Engineer: This site on a Bradyrhizobium response regulator mixes acidic side chains with exposed hydrophobic ones, so an antibody Fv must satisfy charges while burying nonpolar surface.

Target: MAHTLNIISVVCDDQSVREPLMDMIIAAGCVAELFRSADEFLSSKSDIRTSCLIADMQLTSASGLDLYEQLIASGKTIPTILLVAGPDDDNRARALQAGVSQVLRKPFDKGELLACIKSTFKDRKTIRGRP

Starting design: VH: EVQLVESGGGLMRPGGSLKLSCAASGFEFNKFRMSWVRQTPEKRLEWVAYISPLGSSAYYADTEKGRFTISRDNAKNTLYLQLSSLKIEDTAMYYCVRDEFLKRALAYWGQGTSVTVSS VL: DIKMTQSPSSMYASLGERVTFTCKASQDISDKLSWFQQRPGKSPKTLIYRADKLQDGVPSRFSGSGSGQDYSLTISSLEYEDMGVYFCLQSHKNPYTFGGGTKLELK

Modelled complex:
Amino acid sequence: MAHTLNIISVVCDDQSVREPLMDMIIAAGCVAELFRSADEFLSSKSDIRTSCLIADMQLTSASGLDLYEQLIASGKTIPTILLVAGPDDDNRARALQAGVSQVLRKPFDKGELLACIKSTFKDRKTIRGRP
Amino acid sequence: EVQLVESGGGLMRPGGSLKLSCAASGFEFNKFRMSWVRQTPEKRLEWVAYISPLGSSAYYADTEKGRFTISRDNAKNTLYLQLSSLKIEDTAMYYCVRDEFLKRALAYWGQGTSVTVSS
Amino acid sequence: DIKMTQSPSSMYASLGERVTFTCKASQDISDKLSWFQQRPGKSPKTLIYRADKLQDGVPSRFSGSGSGQDYSLTISSLEYEDMGVYFCLQSHKNPYTFGGGTKLELK
Repeated sequence: MAHTLNIISVVCDDQSVREPLMDMIIAAGCVAELFRSADEFLSSKSDIRTSCLIADMQLTSASGLDLYEQLIASGKTIPTILLVAGPDDDNRARALQAGVSQVLRKPFDKGELLACIKSTFKDRKTIRGRP
Repeated sequence: EVQLVESGGGLMRPGGSLKLSCAASGFEFNKFRMSWVRQTPEKRLEWVAYISPLGSSAYYADTEKGRFTISRDNAKNTLYLQLSSLKIEDTAMYYCVRDEFLKRALAYWGQGTSVTVSS
Repeated sequence: DIKMTQSPSSMYASLGERVTFTCKASQDISDKLSWFQQRPGKSPKTLIYRADKLQDGVPSRFSGSGSGQDYSLTISSLEYEDMGVYFCLQSHKNPYTFGGGTKLELK
């Protein structure tokens, strides 16, 4: 628990979403790394050290689900929270079926985000191997 | 030795339906995003749709919204495009393309299959 | 949608000449630009991706440059096999959009 800082990577091209997320992640005792696009994240090699990925479903020229599937196809299993706008039960169902840990609807409050992060770290230990 | 072989094109009447196939070989199909691109008789290239490596996400050009469905079968290494409610302007050569996300590139193209819509 | 403009629609050149194609985007595409060659009767072939990266198997006489909204493809010394139509594509923002093409013909 206290021996390594958890890095939460945020992939979202909307600054009004990215900056509050950074503040919430830091307040939760984690390190936040922010990316404006899927290819910025993938090119940075941050996927090696990322404990949890928060990605917007709507990204420039991709979806957050497309990013997640690219990671899985590359053999990388990062616990992932997808952010979706509005009621979108079909996209939520597809994301969960694909193995995404949580789907969080915008707008959300701090309590909702924290609950998703806590749940995702439980899933991270399950997916990435356990001590 | 990437190979992409399209099939299923033909002559159709307006309002008809057709399903195009693309047999992929020479690479790990399930690791790549795939696209359909068409070339009109005027030689204009138009991007149609892509589908994510495992098939959970797809995106369509606005002009094909609601009429075309992209799908894939990773067990058969095959990409599909279902064309419905065909219009004369859907007449084109349809290409299967390996879409390389990190390169932001349409890197490998098939030979194409021809669709002609006429009354 | 991002509009991609290629001009002229045709150009003529002699073997051994340096040839430059241009492509302009209606907005900044952050180097997410590809170039394709289509020889008569053939499918398109990718030459350049991400503005200046040479696709595997493409001769080094092809090079790409540019940034922002303005991009170029150069053939340093034209060969007969280079005749055909050249297209650009932006892959910065969905939907992906192609330029109208520039046909290269022998003088």

Analyst: Every structure and outcome here is computed, not measured. Binder residues carry HC or LC, for heavy or light chain, numbered sequentially along each; unmarked residues are the target's.

Engineer: HC Pro53 grazes the Glu69 helix, HC Ser56 hydrogen-bonds to Glu69 and Arg94, and LC Lys32 salt-bridges Asp39. Does HC P53A + HC S56L + LC K32Y at least match the start?

Analyst: Yes, it is predicted to surpass it, and becomes the working design. HC Leu56 keeps the backbone hydrogen bonds and reaches Ala98, LC Tyr32 packs against and hydrogen-bonds to Asp39, and HC Ala53 stays peripheral. Added packing may help, though no mutation is isolated.

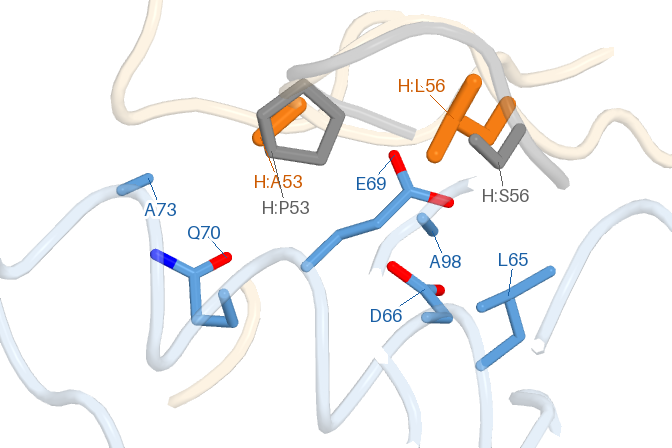
HC S56L + HC P53A near Leu65, Glu69 and Ala98, with old side chains gray, new ones orange and target residues blue. Only one of the repeated predictions is pictured each time, with dashes for its possible hydrogen bonds; the text goes by what most predictions agree on, which may be fewer bonds.

Engineer: HC Asn30 brushes Ala73, and the HC Gly55 backbone bonds to Glu69. Is HC N30G + HC G55Q likely to strengthen binding?

Analyst: No, predicted binding is far weaker, with no reliable placement. The loop may need glycine's backbone freedom at HC 55.

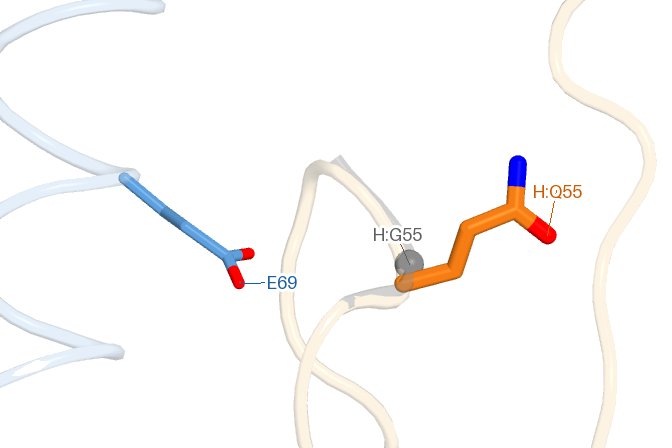
HC G55Q beside Glu69.

Engineer: HC Leu54 lies against Glu69 and Ile72, LC His92 against Thr60. Is HC L54R + LC H92Y a stronger binder?

Analyst: No, it is modelled as much weaker, without a settled orientation. Arginine's charge may be unwelcome beside Ile72.

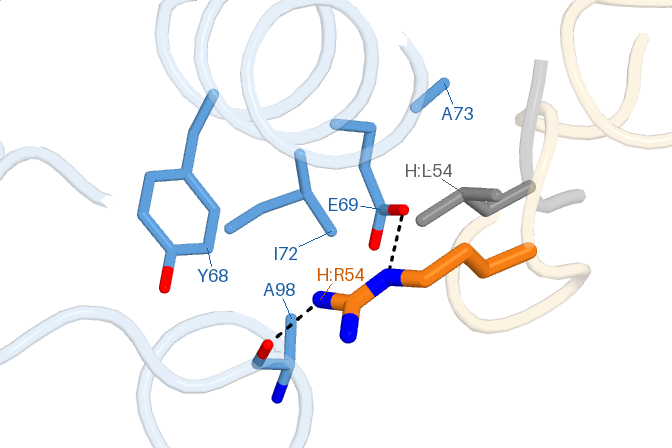
HC L54R near Glu69, Ile72 and Ala73.

Engineer: HC Ser57 hardly engages the target, while HC Phe101 covers Ala38, Leu42 and residues from Ala62 to Gln70. Does HC S57T + HC F101I strengthen or weaken the complex?

Analyst: It strengthens the predicted complex, so both carry forward. HC Thr57 meets Leu65, perhaps through its added methyl, and HC Arg104 gains a hydrogen bond to Thr60. HC Ile101 retains only Leu42, so broader contact is not automatically better.

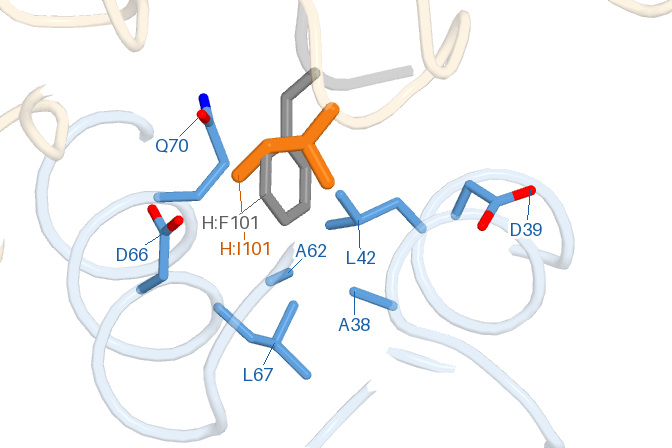
HC F101I among Ala38, Leu42, Asp66 and Gln70.

Engineer: HC Ser52 hydrogen-bonds to Glu69, HC Leu54 touches Ile72, and LC Asn94 touches Ser61. Does HC S52K + HC L54V + LC N94Y hold up against the working design?

Analyst: No, it falls far short in prediction, and its position is uncertain. Lysine may crowd serine's space despite its complementary charge.

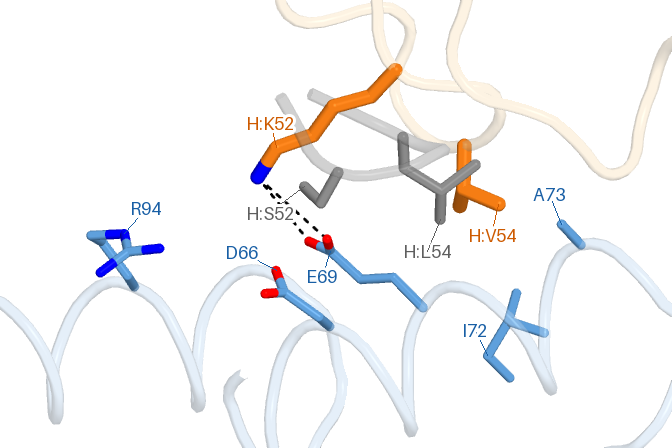
HC L54V + HC S52K near Asp66, Glu69 and Ile72.

Engineer: HC Lys31 contacts Gln70 and Ala73, and HC Ile101 rests on Leu42. Should HC K31M + HC I101V improve binding?

Analyst: No, it is expected to weaken it greatly. Both replacements keep those partners, so the contacts don't explain the drop.

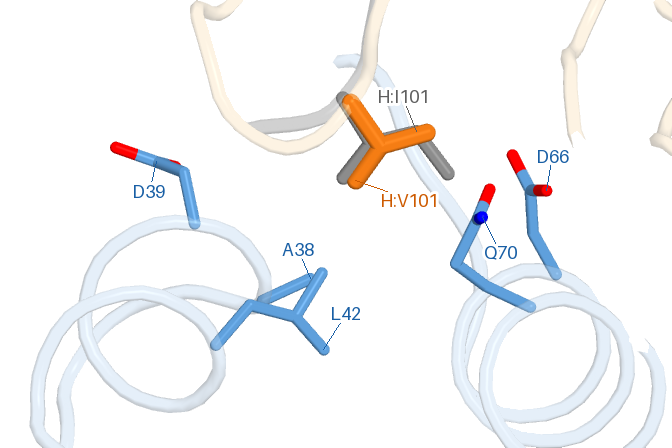
HC I101V near Ala38, Leu42 and Asp66.

Engineer: HC Ile101 meets Leu42, HC Arg104 bonds to Asp39, Thr60 and Ser61, and LC Tyr96 leans on Ser61. Does HC I101E + HC R104Y + LC Y96K bind more tightly?

Analyst: No, far more weakly by prediction, with no dependable pose. Adding a carboxylate and removing arginine near Asp39 plausibly clashes with this acidic surface.

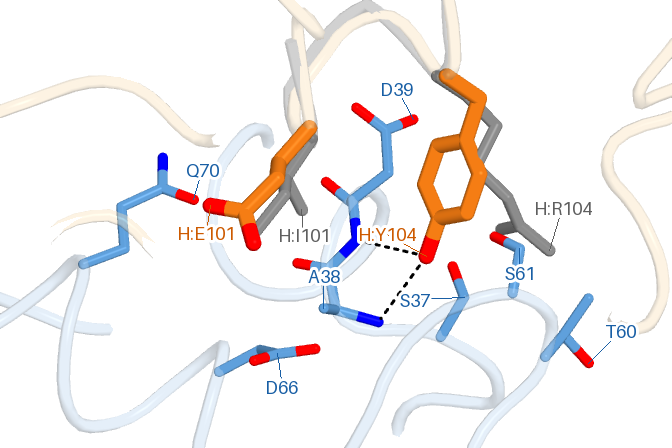
HC R104Y + HC I101E near Asp39, Ser61 and Asp66.

Engineer: HC Leu54 packs against Glu69 and Ile72, and LC Ser91 has a backbone hydrogen bond with Ser61. Which way does HC L54M + LC S91A move the complex?

Analyst: Neither way, predicted binding being about equal, so the working design stays. Methionine preserves leucine's contacts, suggesting another sizeable hydrophobe fits. LC Ala91 loses the bond at little apparent cost.

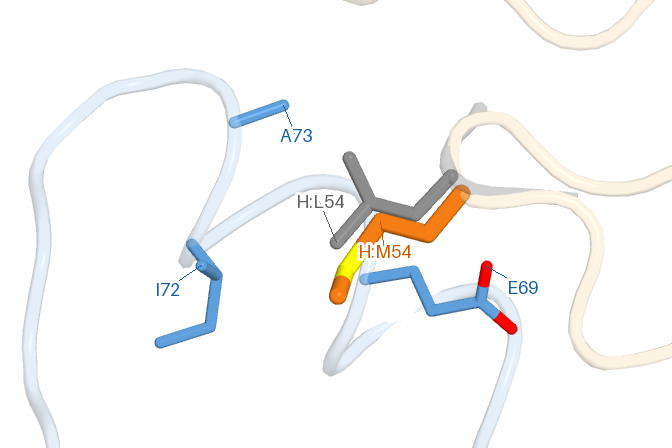
HC L54M beside Glu69, Ile72 and Ala73.

Engineer: HC Ile101 sits on Leu42, LC Asn94 on Ser61. Does HC I101V + LC N94R clear the bar?

Analyst: No, the prediction puts it far below. LC Arg94 bonds to the Leu59 and Ser61 backbone, but HC Gly55 loses Glu69. HC Val101 still touches Leu42, yet both variants carrying it fare badly, hinting that it is too small.

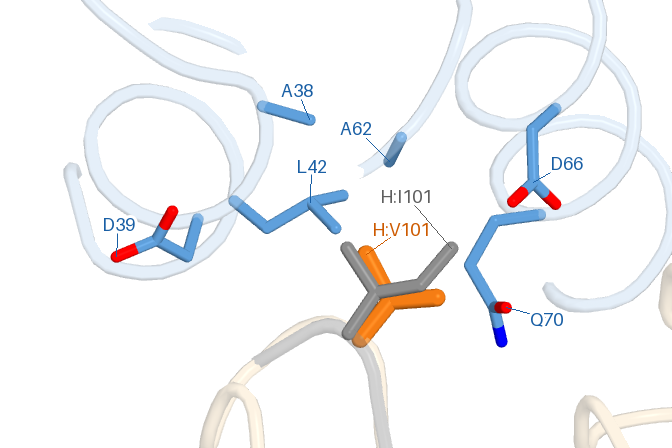
HC I101V near Leu42, Ala62 and Gln70.

Engineer: HC Arg104 salt-bridges Asp39 and hydrogen-bonds to Thr60 and Ser61, which LC Asn94 also touches. Is HC R104F + LC N94L likely to help?

Analyst: No, it probably weakens binding. HC Phe104 packs against Asp39 and Ser61 without the polar bonds, and LC Leu94 finds no stable partner. Nonpolar bulk seems a poor substitute here.

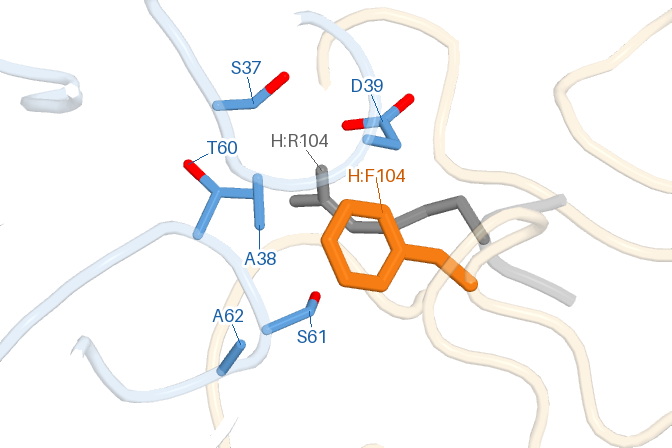
HC R104F near Asp39, Thr60 and Ser61.

Engineer: HC Ser52 bonds to Glu69, HC Thr57 touches Leu65, and LC Arg50 pairs with Asp39. Is HC S52L + HC T57I + LC R50D stronger?

Analyst: No, it is computed to be much weaker, with no trustworthy placement. Likely causes are the lost hydroxyl at HC 52 and an aspartate facing Asp39.

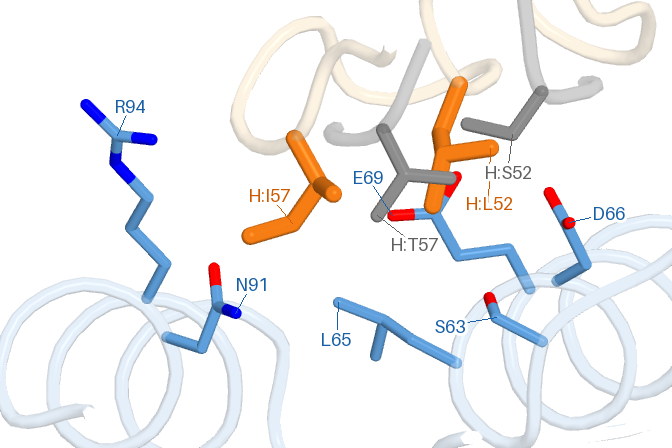
HC T57I + HC S52L near Leu65, Asp66 and Glu69.

Engineer: HC Tyr50 skims Ser61 and Asp66, LC Tyr32 bonds to Ser37 and Asp39, and LC Ser91 to Ser61. Does HC Y50K + LC Y32K + LC S91Y strengthen or weaken the complex?

Analyst: It weakens the modelled complex. HC Lys50 bonds to the Ser61 backbone, but both LC replacements make only glancing contact, and HC Arg104 loses its salt bridge. The looser grip on Asp39 may be responsible.

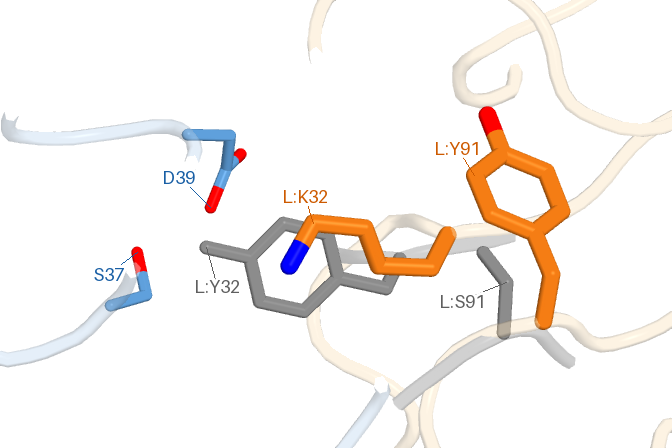
LC Y32K + LC S91Y near Ser37 and Asp39.

Engineer: Starting again from LC Tyr32 on Ser37 and Asp39, and LC Ser91 on Ser61, does LC Y32W + LC S91Y at least match the working design?

Analyst: No, it is predicted to fall far short, without a convincing pose. Tryptophan lacks tyrosine's hydroxyl, and the enlarged side chains may crowd each other.

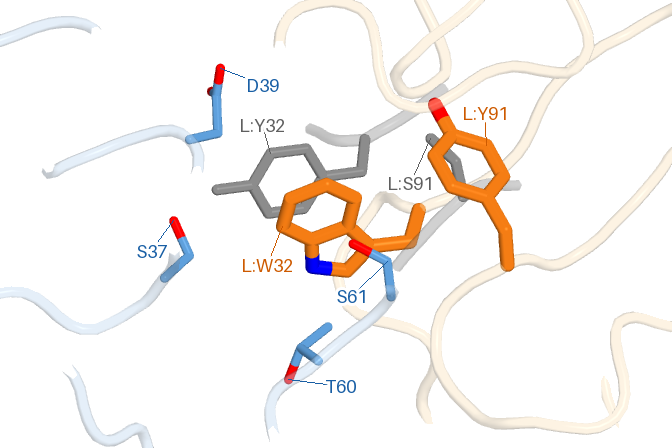
LC Y32W + LC S91Y near Ser37, Asp39, Thr60 and Ser61.

Engineer: HC Leu54 lies on Glu69 and Ile72, HC Ile101 on Leu42. Is HC L54F + HC I101L likely to strengthen binding?

Analyst: Yes, likely, and it becomes the working design. HC Phe54 extends to Ala73, and HC Leu101 adds Ala38 and Asp66. Better filling of both patches may outweigh the hydrogen bonds lost by HC Leu56 and HC Arg104.

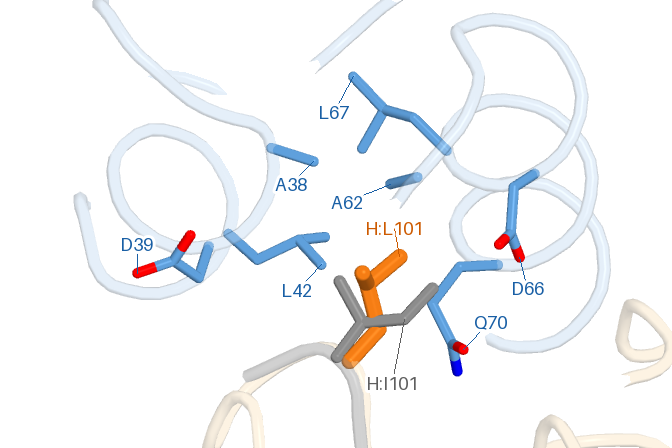
HC I101L among Ala38, Leu42 and Asp66.

Engineer: HC Ala53 grazes Glu69, while HC Phe54 covers Glu69, Ile72 and Ala73. Is HC A53P + HC F54N a stronger binder?

Analyst: No, it is predicted far weaker, with no reliable orientation. The starting design accommodates that proline, so suspicion falls on small, polar asparagine facing Ile72.

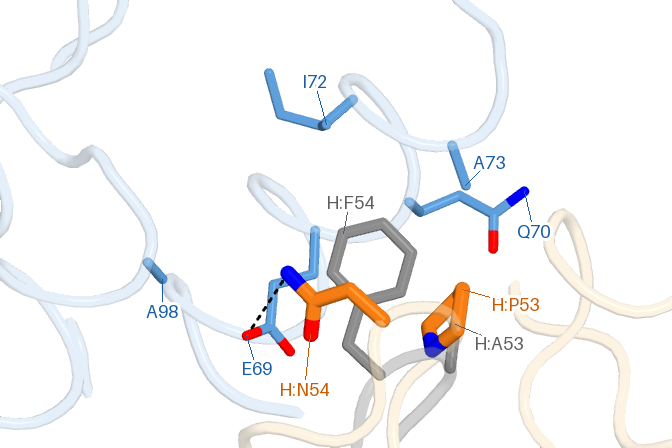
HC F54N + HC A53P near Glu69, Ile72 and Ala73.

Engineer: Which design is best overall?

Analyst: The one carrying HC P53A + HC L54F + HC S56L + HC S57T + HC F101L + LC K32Y. Its modelled interface is confident, and its predicted binding far exceeds the start's.

Final design: VH: EVQLVESGGGLMRPGGSLKLSCAASGFEFNKFRMSWVRQTPEKRLEWVAYISAFGLTAYYADTEKGRFTISRDNAKNTLYLQLSSLKIEDTAMYYCVRDELLKRALAYWGQGTSVTVSS VL: DIKMTQSPSSMYASLGERVTFTCKASQDISDYLSWFQQRPGKSPKTLIYRADKLQDGVPSRFSGSGSGQDYSLTISSLEYEDMGVYFCLQSHKNPYTFGGGTKLELK

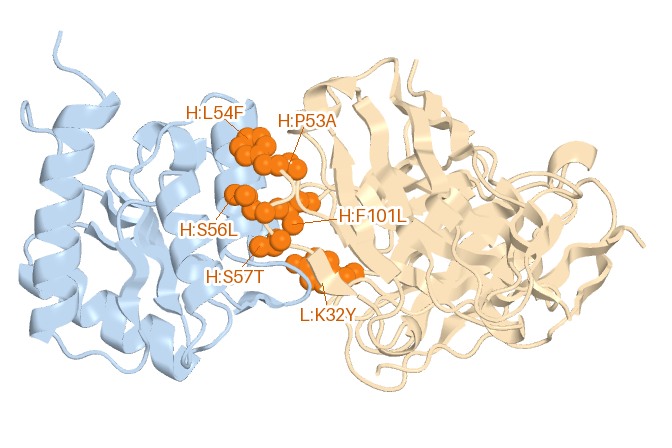
The whole final complex, target pale blue and binder pale orange, with side chains that differ from the start as orange spheres.

Engineer: What does this target want from a binder?

Analyst: The predictions favor well-fitted hydrophobes alongside polar anchors, though these mutations come in combinations, leaving individual credit uncertain. They favor phenylalanine at HC 54 over Ile72 and Ala73, leucine at HC 101 against Ala38 and Leu42, and HC Leu56 and HC Thr57 beside Leu65. Asp39 is held by HC Arg104, LC Arg50 and LC Tyr32, Asp66 by HC Arg33, and Glu69 by HC Ser52 and the neighboring backbone. They disfavor small or polar residues at HC 54, valine at HC 101, bulk at HC 52, HC 55 or LC 91, and new acids or lost arginines near Asp39.